# Mutating a minibinder against a DUF4143 domain-containing protein

The target is a DUF4143 domain-containing protein from Clostridia, or possibly one domain of it.

Target sequence: MNATQAEMKVLIAAISALRTPAIPGEYDIHQQIALALQQAQVDFTHEYRLGPRRRIDFRAGRIGIEVKKGRPVTSQLLTQLRKYLESEDLDGMIVVTQRAVNLPATIYGKPVYLLSLNRLWGVALP

Starting binder sequence: SNDEAIAVVARFIERGRRRKMSKQTAEALLEIVRELKREVRGNRRHQRALRAFERFLLRQLAKFSQ

Computed backbone of the complex, before any changes:
Amino acid sequence: MNATQAEMKVLIAAISALRTPAIPGEYDIHQQIALALQQAQVDFTHEYRLGPRRRIDFRAGRIGIEVKKGRPVTSQLLTQLRKYLESEDLDGMIVVTQRAVNLPATIYGKPVYLLSLNRLWGVALP
Amino acid sequence: SNDEAIAVVARFIERGRRRKMSKQTAEALLEIVRELKREVRGNRRHQRALRAFERFLLRQLAKFSQ
């Protein structure tokens, strides 16, 4: 296990502690991730600028976190992740989606982890 | 490397001494420590450090069991 893998495990555990909201539809995933990182004592930047016209939802340490709502097209998502991981500011990424999508385990040798909210919470009914 | 991963654990433990460590962070770090102990079985210095981290993390987790 290297340093990036260890840091990612801590971040994944922090985000995985999120609970499904009591009232569906009033949920702000960006706010909830920020809260989870704060509760885990993780320093982070919301809307971190990787370069001109390139901003990632969160950077915690050297790990990027990107939230994709809805059903992202896998090829478009991969294009975006490649653009993010070209940055020397990131050593790995966590992608938070509603539905699981297939992503490679690495991009440019940098680990990529998908965290599916549907898998984490299952089917939430009011 | 294993040295670098041990350094990451050390940084989070230092933060936990300064700012109250969450249950989630302590649980994740304990899992990492136990995995690292299996990976570095022949290294006395690493084993000593990882056992100290494990003892600290178990004490932190005991605070949440009431």

All structures and outcomes here are computer predictions, and none has been confirmed by experiment.

## Step 1: A28W

A28, in the binder's second helix, only grazes target K9, V10 and A13. What happens when it becomes a tryptophan?

Prediction: The mutant is a far poorer predicted binder and cannot be placed reliably on the target. The large ring probably has no room against the target helix, and A28 stays.

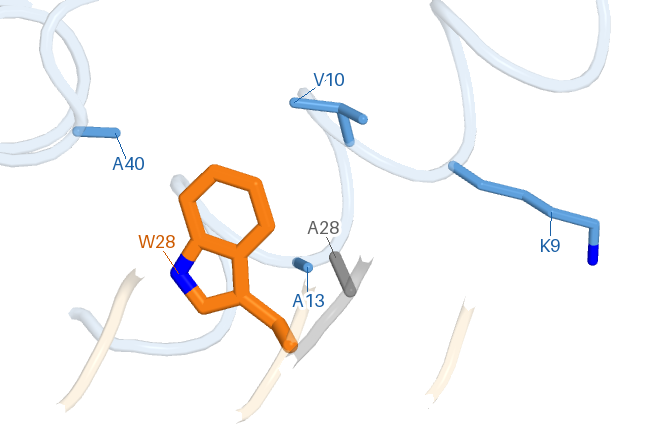
A28W near target K9, V10, A13 and A40, with the old side chain gray, the new one orange and target residues blue. Dashes in these pictures mark polar contacts in a single prediction; the discussion ignores those that don't recur across predictions.

## Step 2: A5L and Q24K

Binder A5, in the first helix, rests on target N2, while Q24, in the second, lies against target A17. How do leucine and lysine fare there?

Prediction: The pair is predicted to bind much worse, with no dependable binding arrangement, and is dropped. Crowding by the leucine or the added positive charge could be responsible, but neither mutation is tested alone.

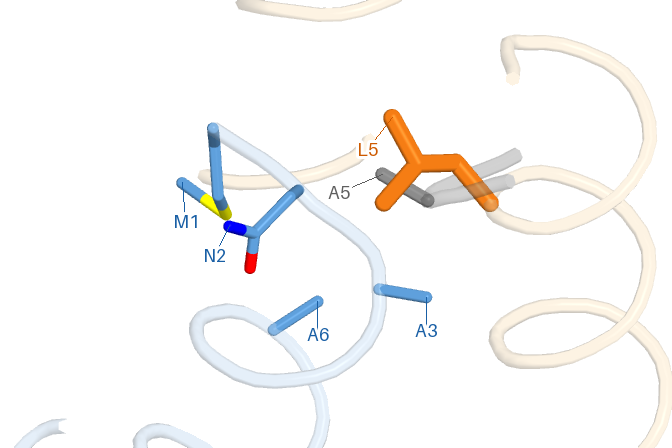
A5L beside target M1, N2, A3 and A6.

## Step 3: E4D and F12L

In the binder's first helix, E4 brushes target A3 and F12 sits against target V10. Does shrinking both matter?

Prediction: The predicted effect is neutral, so the parent sequence stands. D4 and L12 keep those contacts, though binder V8 loses target A6. Preserving one residue's charge and the other's hydrophobicity may be enough.

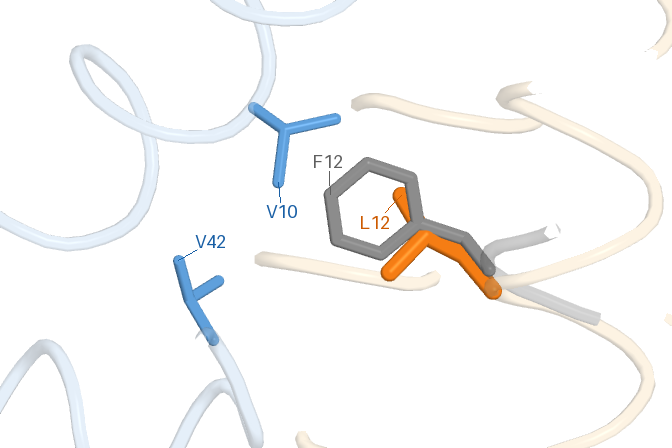
F12L with target V10 and V42.

## Step 4: E4I

What if binder E4, in light contact with target A3, trades its acid for a branched hydrocarbon?

Prediction: E4I heavily underperforms in silico and is discarded. I4 makes fuller contact with target A3, while binder V8 loses target A6. That same loss is harmless in step 3, so the missing negative charge or the exposed hydrophobic group is a likelier cause.

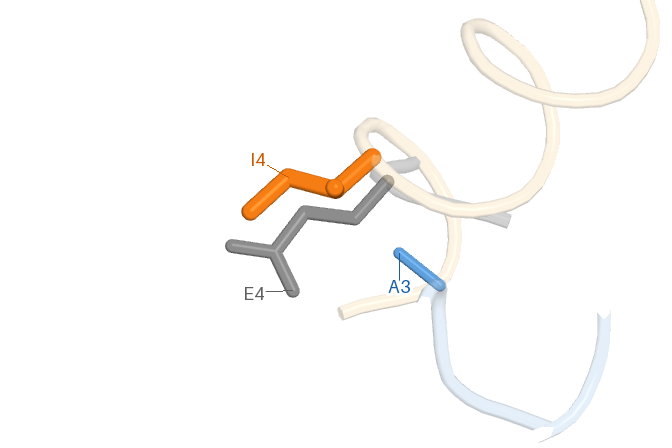
E4I next to target A3.

## Step 5: A5Y and R19P

Binder A5 contacts target N2, and R19, in a binder loop, just reaches target Q41. What do tyrosine and proline do here?

Prediction: The predicted effect is strongly negative, no convincing complex emerges, and neither mutation is kept. Tyrosine may be too bulky, or proline may distort the loop; the pair cannot tell us which.

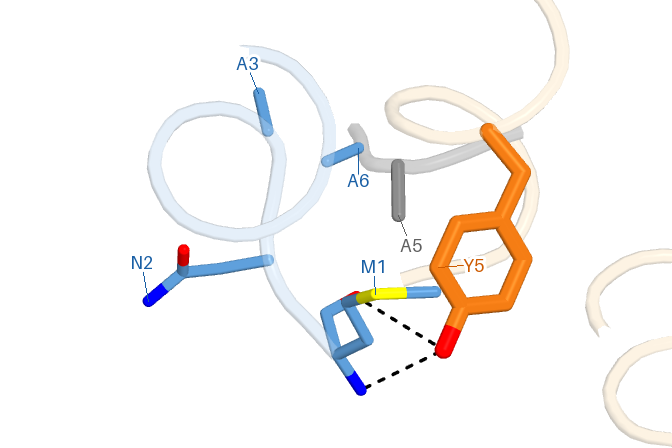
A5Y among target M1, N2, A3 and A6.

## Step 6: I32L

I32, in the binder's second helix, nestles among target M1, A6 and K9. How does its isomer leucine compare?

Prediction: I32L is predicted to bind worse, so isoleucine stays. L32 keeps the same partners, and binder N2, E4 and A5 even gain contacts. These changes do not explain the decline, although isoleucine's branching may fit the surface more closely.

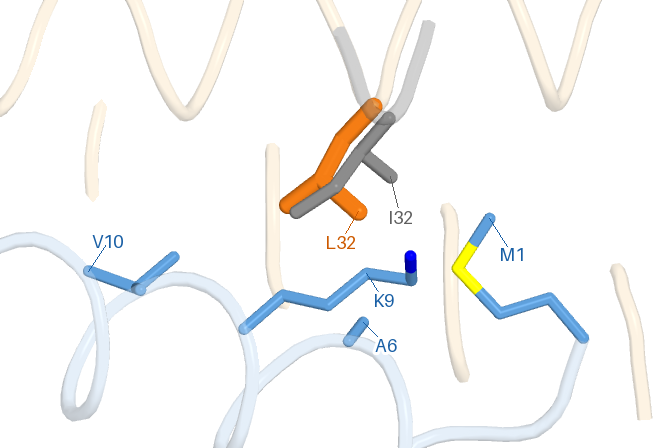
I32L against target M1, A6, K9 and V10.

## Step 7: F12L

The ring of binder F12 leans on target V10. What does leucine do without an accompanying mutation?

Prediction: The mutant is predicted to bind about as well as the parent sequence, which is retained. L12 still meets target V10, and binder V8 again loses target A6. This hydrophobic contact apparently does not require a ring.

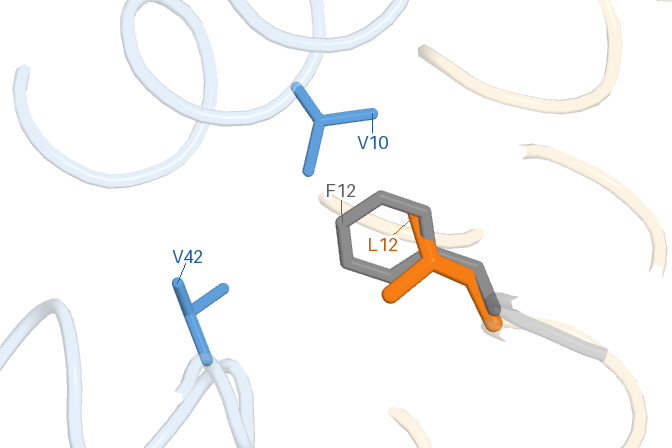
F12L beside target V10 and V42.

## Step 8: R15K

R15, in the binder's first helix, makes glancing contact with target Q41. Does it matter which residue supplies the positive charge?

Prediction: R15K is a better predicted binder and becomes the parent sequence. K15 lies against target Q41 and hydrogen-bonds to its backbone. Lysine's compact amino group may reach the backbone carbonyl more easily than arginine's broad tip.

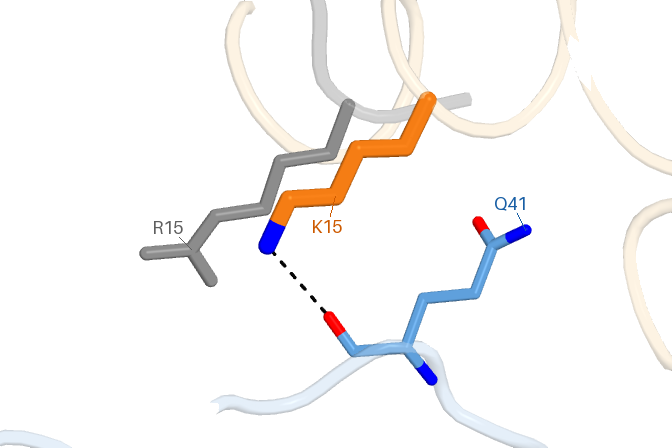
R15K with target Q41.

## Step 9: E35Y

Binder E35, in the second helix, rests against target M1. How does an aromatic ring fare beside that methionine?

Prediction: The predicted effect is negative, and E35 is retained. Y35 also contacts target M1, but binder E39 no longer nestles against it. The ring may crowd this neighbor one helical turn away.

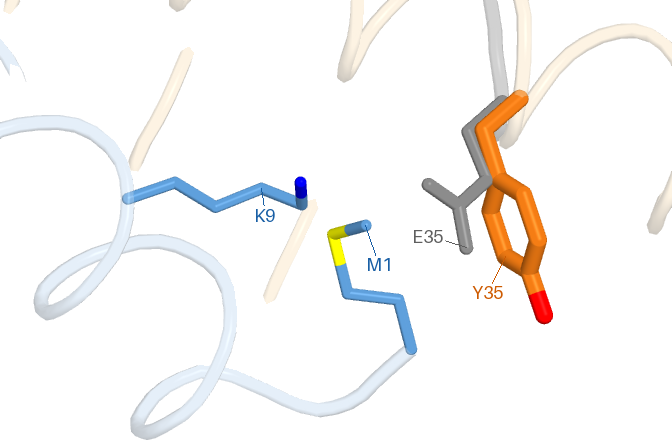
E35Y near target M1 and K9.

## Step 10: F12Y

In the current parent sequence, F12 contacts target V10 and V42. What follows from adding a hydroxyl to its ring?

Prediction: F12Y outperforms the parent sequence in silico and is carried forward. Y12 keeps both valines, lies against target E7 and hydrogen-bonds to it, while binder R11 gains a salt bridge to the same glutamate. Tyrosine seems to suit this boundary between hydrophobic and charged surface.

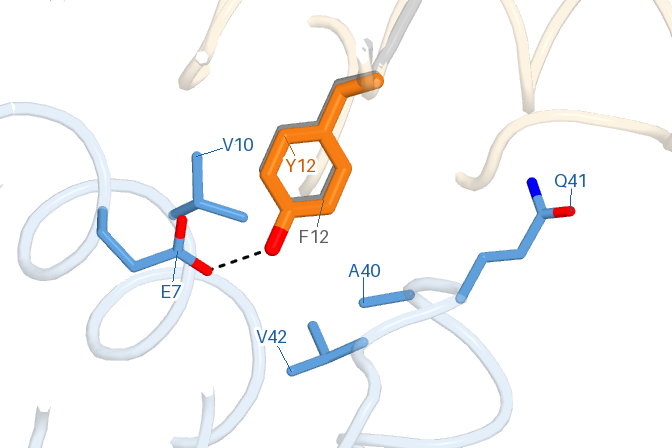
F12Y with target E7, V10, A40, Q41 and V42.

## Step 11: M21L and H46D

Binder M21, in the loop, skims target Q41, and binder H46, in the third helix, has no lasting target contact. What comes of replacing both?

Prediction: The pair is predicted to bind better, and both mutations join the parent sequence. L21 still only skims target Q41 and D46 stays off the interface, but the backbone of binder R19 gains a hydrogen bond to Q41. The loop may settle differently, though neither mutation can be credited alone.

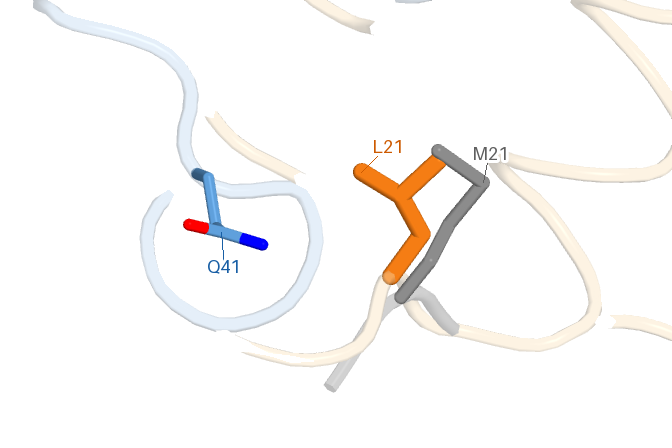
M21L near target Q41.

## Step 12: E4D

Binder E4 still sits at the fringe of target A3. What does shortening this acid do by itself?

Prediction: E4D roughly ties with the parent sequence in silico and is not adopted. D4 makes the same faint contact, suggesting that charge matters more than length here.

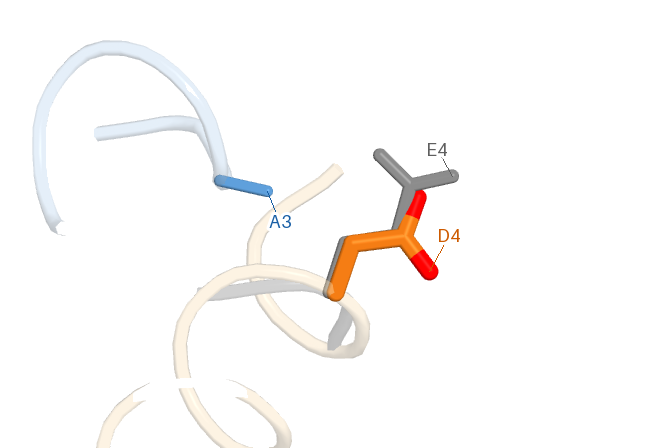
E4D beside target A3.

## Step 13: I13V

Binder I13, in the first helix, has no consistent partner on the target. What if it loses one carbon?

Prediction: Predicted binding is essentially unchanged, and I13 stays. V13 also lacks a target partner, and the binder presumably accommodates the slightly smaller hydrophobic group.

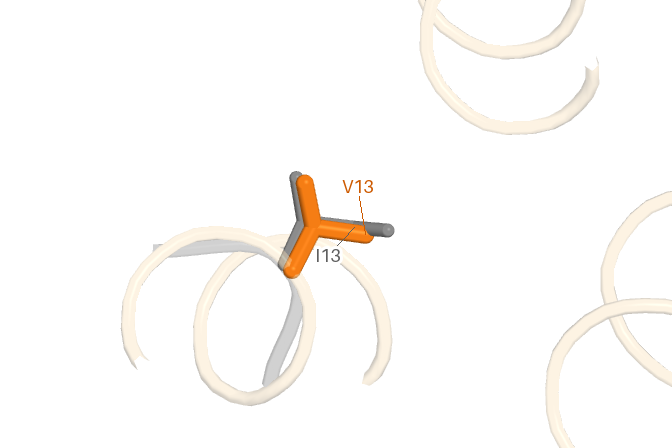
I13V, with no target residue close enough to be drawn.

## Step 14: E4S and R19F

Binder E4 grazes target A3, while binder R19 lies against target Q41 and hydrogen-bonds to it through its own backbone. What happens when both lose their charges?

Prediction: The double mutant is a poorer predicted binder and is set aside. S4 still grazes target A3, and F19 touches target Q41 without the hydrogen bond. Binder N2 also loses its hydrogen bond to the backbone of target M1. These losses may explain the decline, and either mutation could contribute.

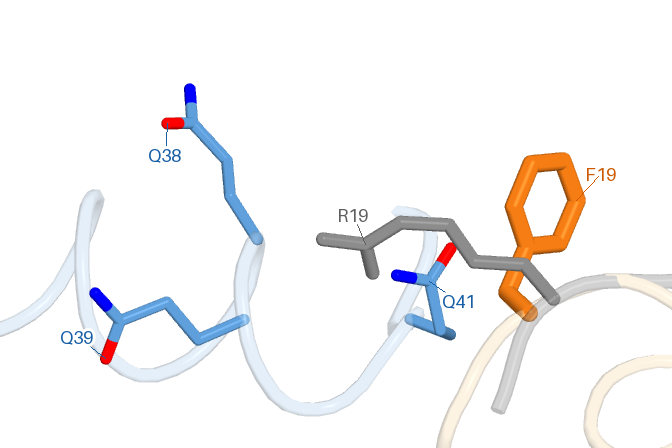
R19F near target Q38, Q39 and Q41.

## Step 15: F53L

F53, in the binder's third helix, makes no persistent target contact. Does leucine there make a difference?

Prediction: F53L is predicted to bind far worse, so phenylalanine remains. L53 is also off the interface, yet contacts shift elsewhere. Binder N2 and A5 lose contacts with target M1, and binder V8 trades target A6 for E7. Binder L29 gains target V10, and binder E35 forms a salt bridge with target K9. F53 may brace the core that positions the binding helices.

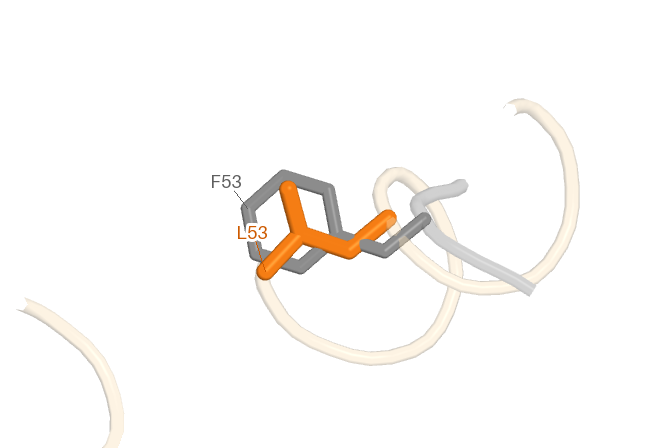
F53L, with no target residue near enough to appear.

## Step 16: K15H and R19Q

Binder K15 and R19 both touch and hydrogen-bond to target Q41, and K15 now also forms a salt bridge with target D43. How do histidine and glutamine compare?

Prediction: The pair underperforms in silico by a wide margin and is not kept. H15 retains the bond to the backbone of target Q41, Q19 bonds to Q41 through its side chain, and binder L29 gains target V10. However, the salt bridge and the bond from the binder's loop backbone disappear. Lost positive charge near target D43 is a plausible cause, though the mutations are not separated.

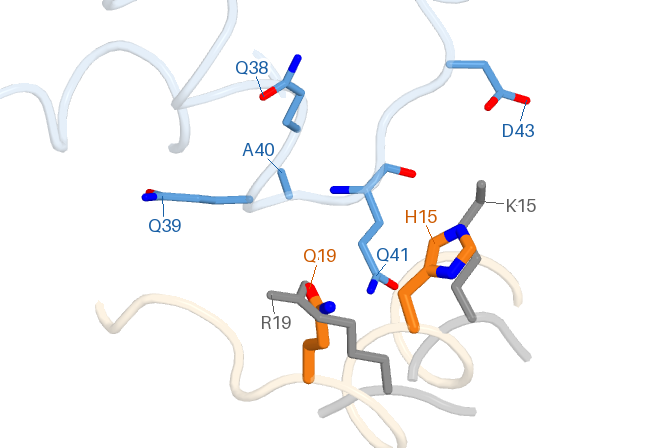
K15H and R19Q with target Q38, Q39, A40, Q41 and D43.

## The final design

The best design carries F12Y, R15K, M21L and H46D. It is a far better predicted binder than the start, and its interface is modelled with confidence.

Final binder sequence: SNDEAIAVVARYIEKGRRRKLSKQTAEALLEIVRELKREVRGNRRDQRALRAFERFLLRQLAKFSQ

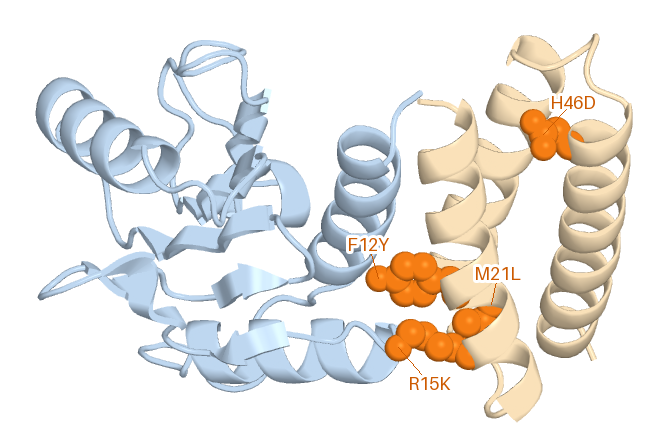
The whole final complex, with the target pale blue, the binder pale orange and side chains that differ from the start as orange spheres.

## What does this target want from a binder?

The predictions favor tyrosine at binder position 12, covering target V10 and V42 and joining binder R11 in engaging target E7. They favor lysine at 15, reaching target Q41 and D43. Binder R19 also holds target Q41, and L21 and D46 are supported only as a pair.

Along the start of the target chain, the modelled interface rests on binder N2, A5, V8, I32, E35 and E39, with binder Q24 farther along at target A17. Isoleucine is preferred to leucine at 32, and the predictions favor a small residue at 28, an acid at 4 and phenylalanine at 53, away from the interface.

They argue against large rings at 28 and 35 and a hydrophobic residue such as isoleucine at 4. Bulk at 5, lysine at 24 and loss of positive charge at 15 or 19 also look best avoided, though that evidence comes only from paired mutations.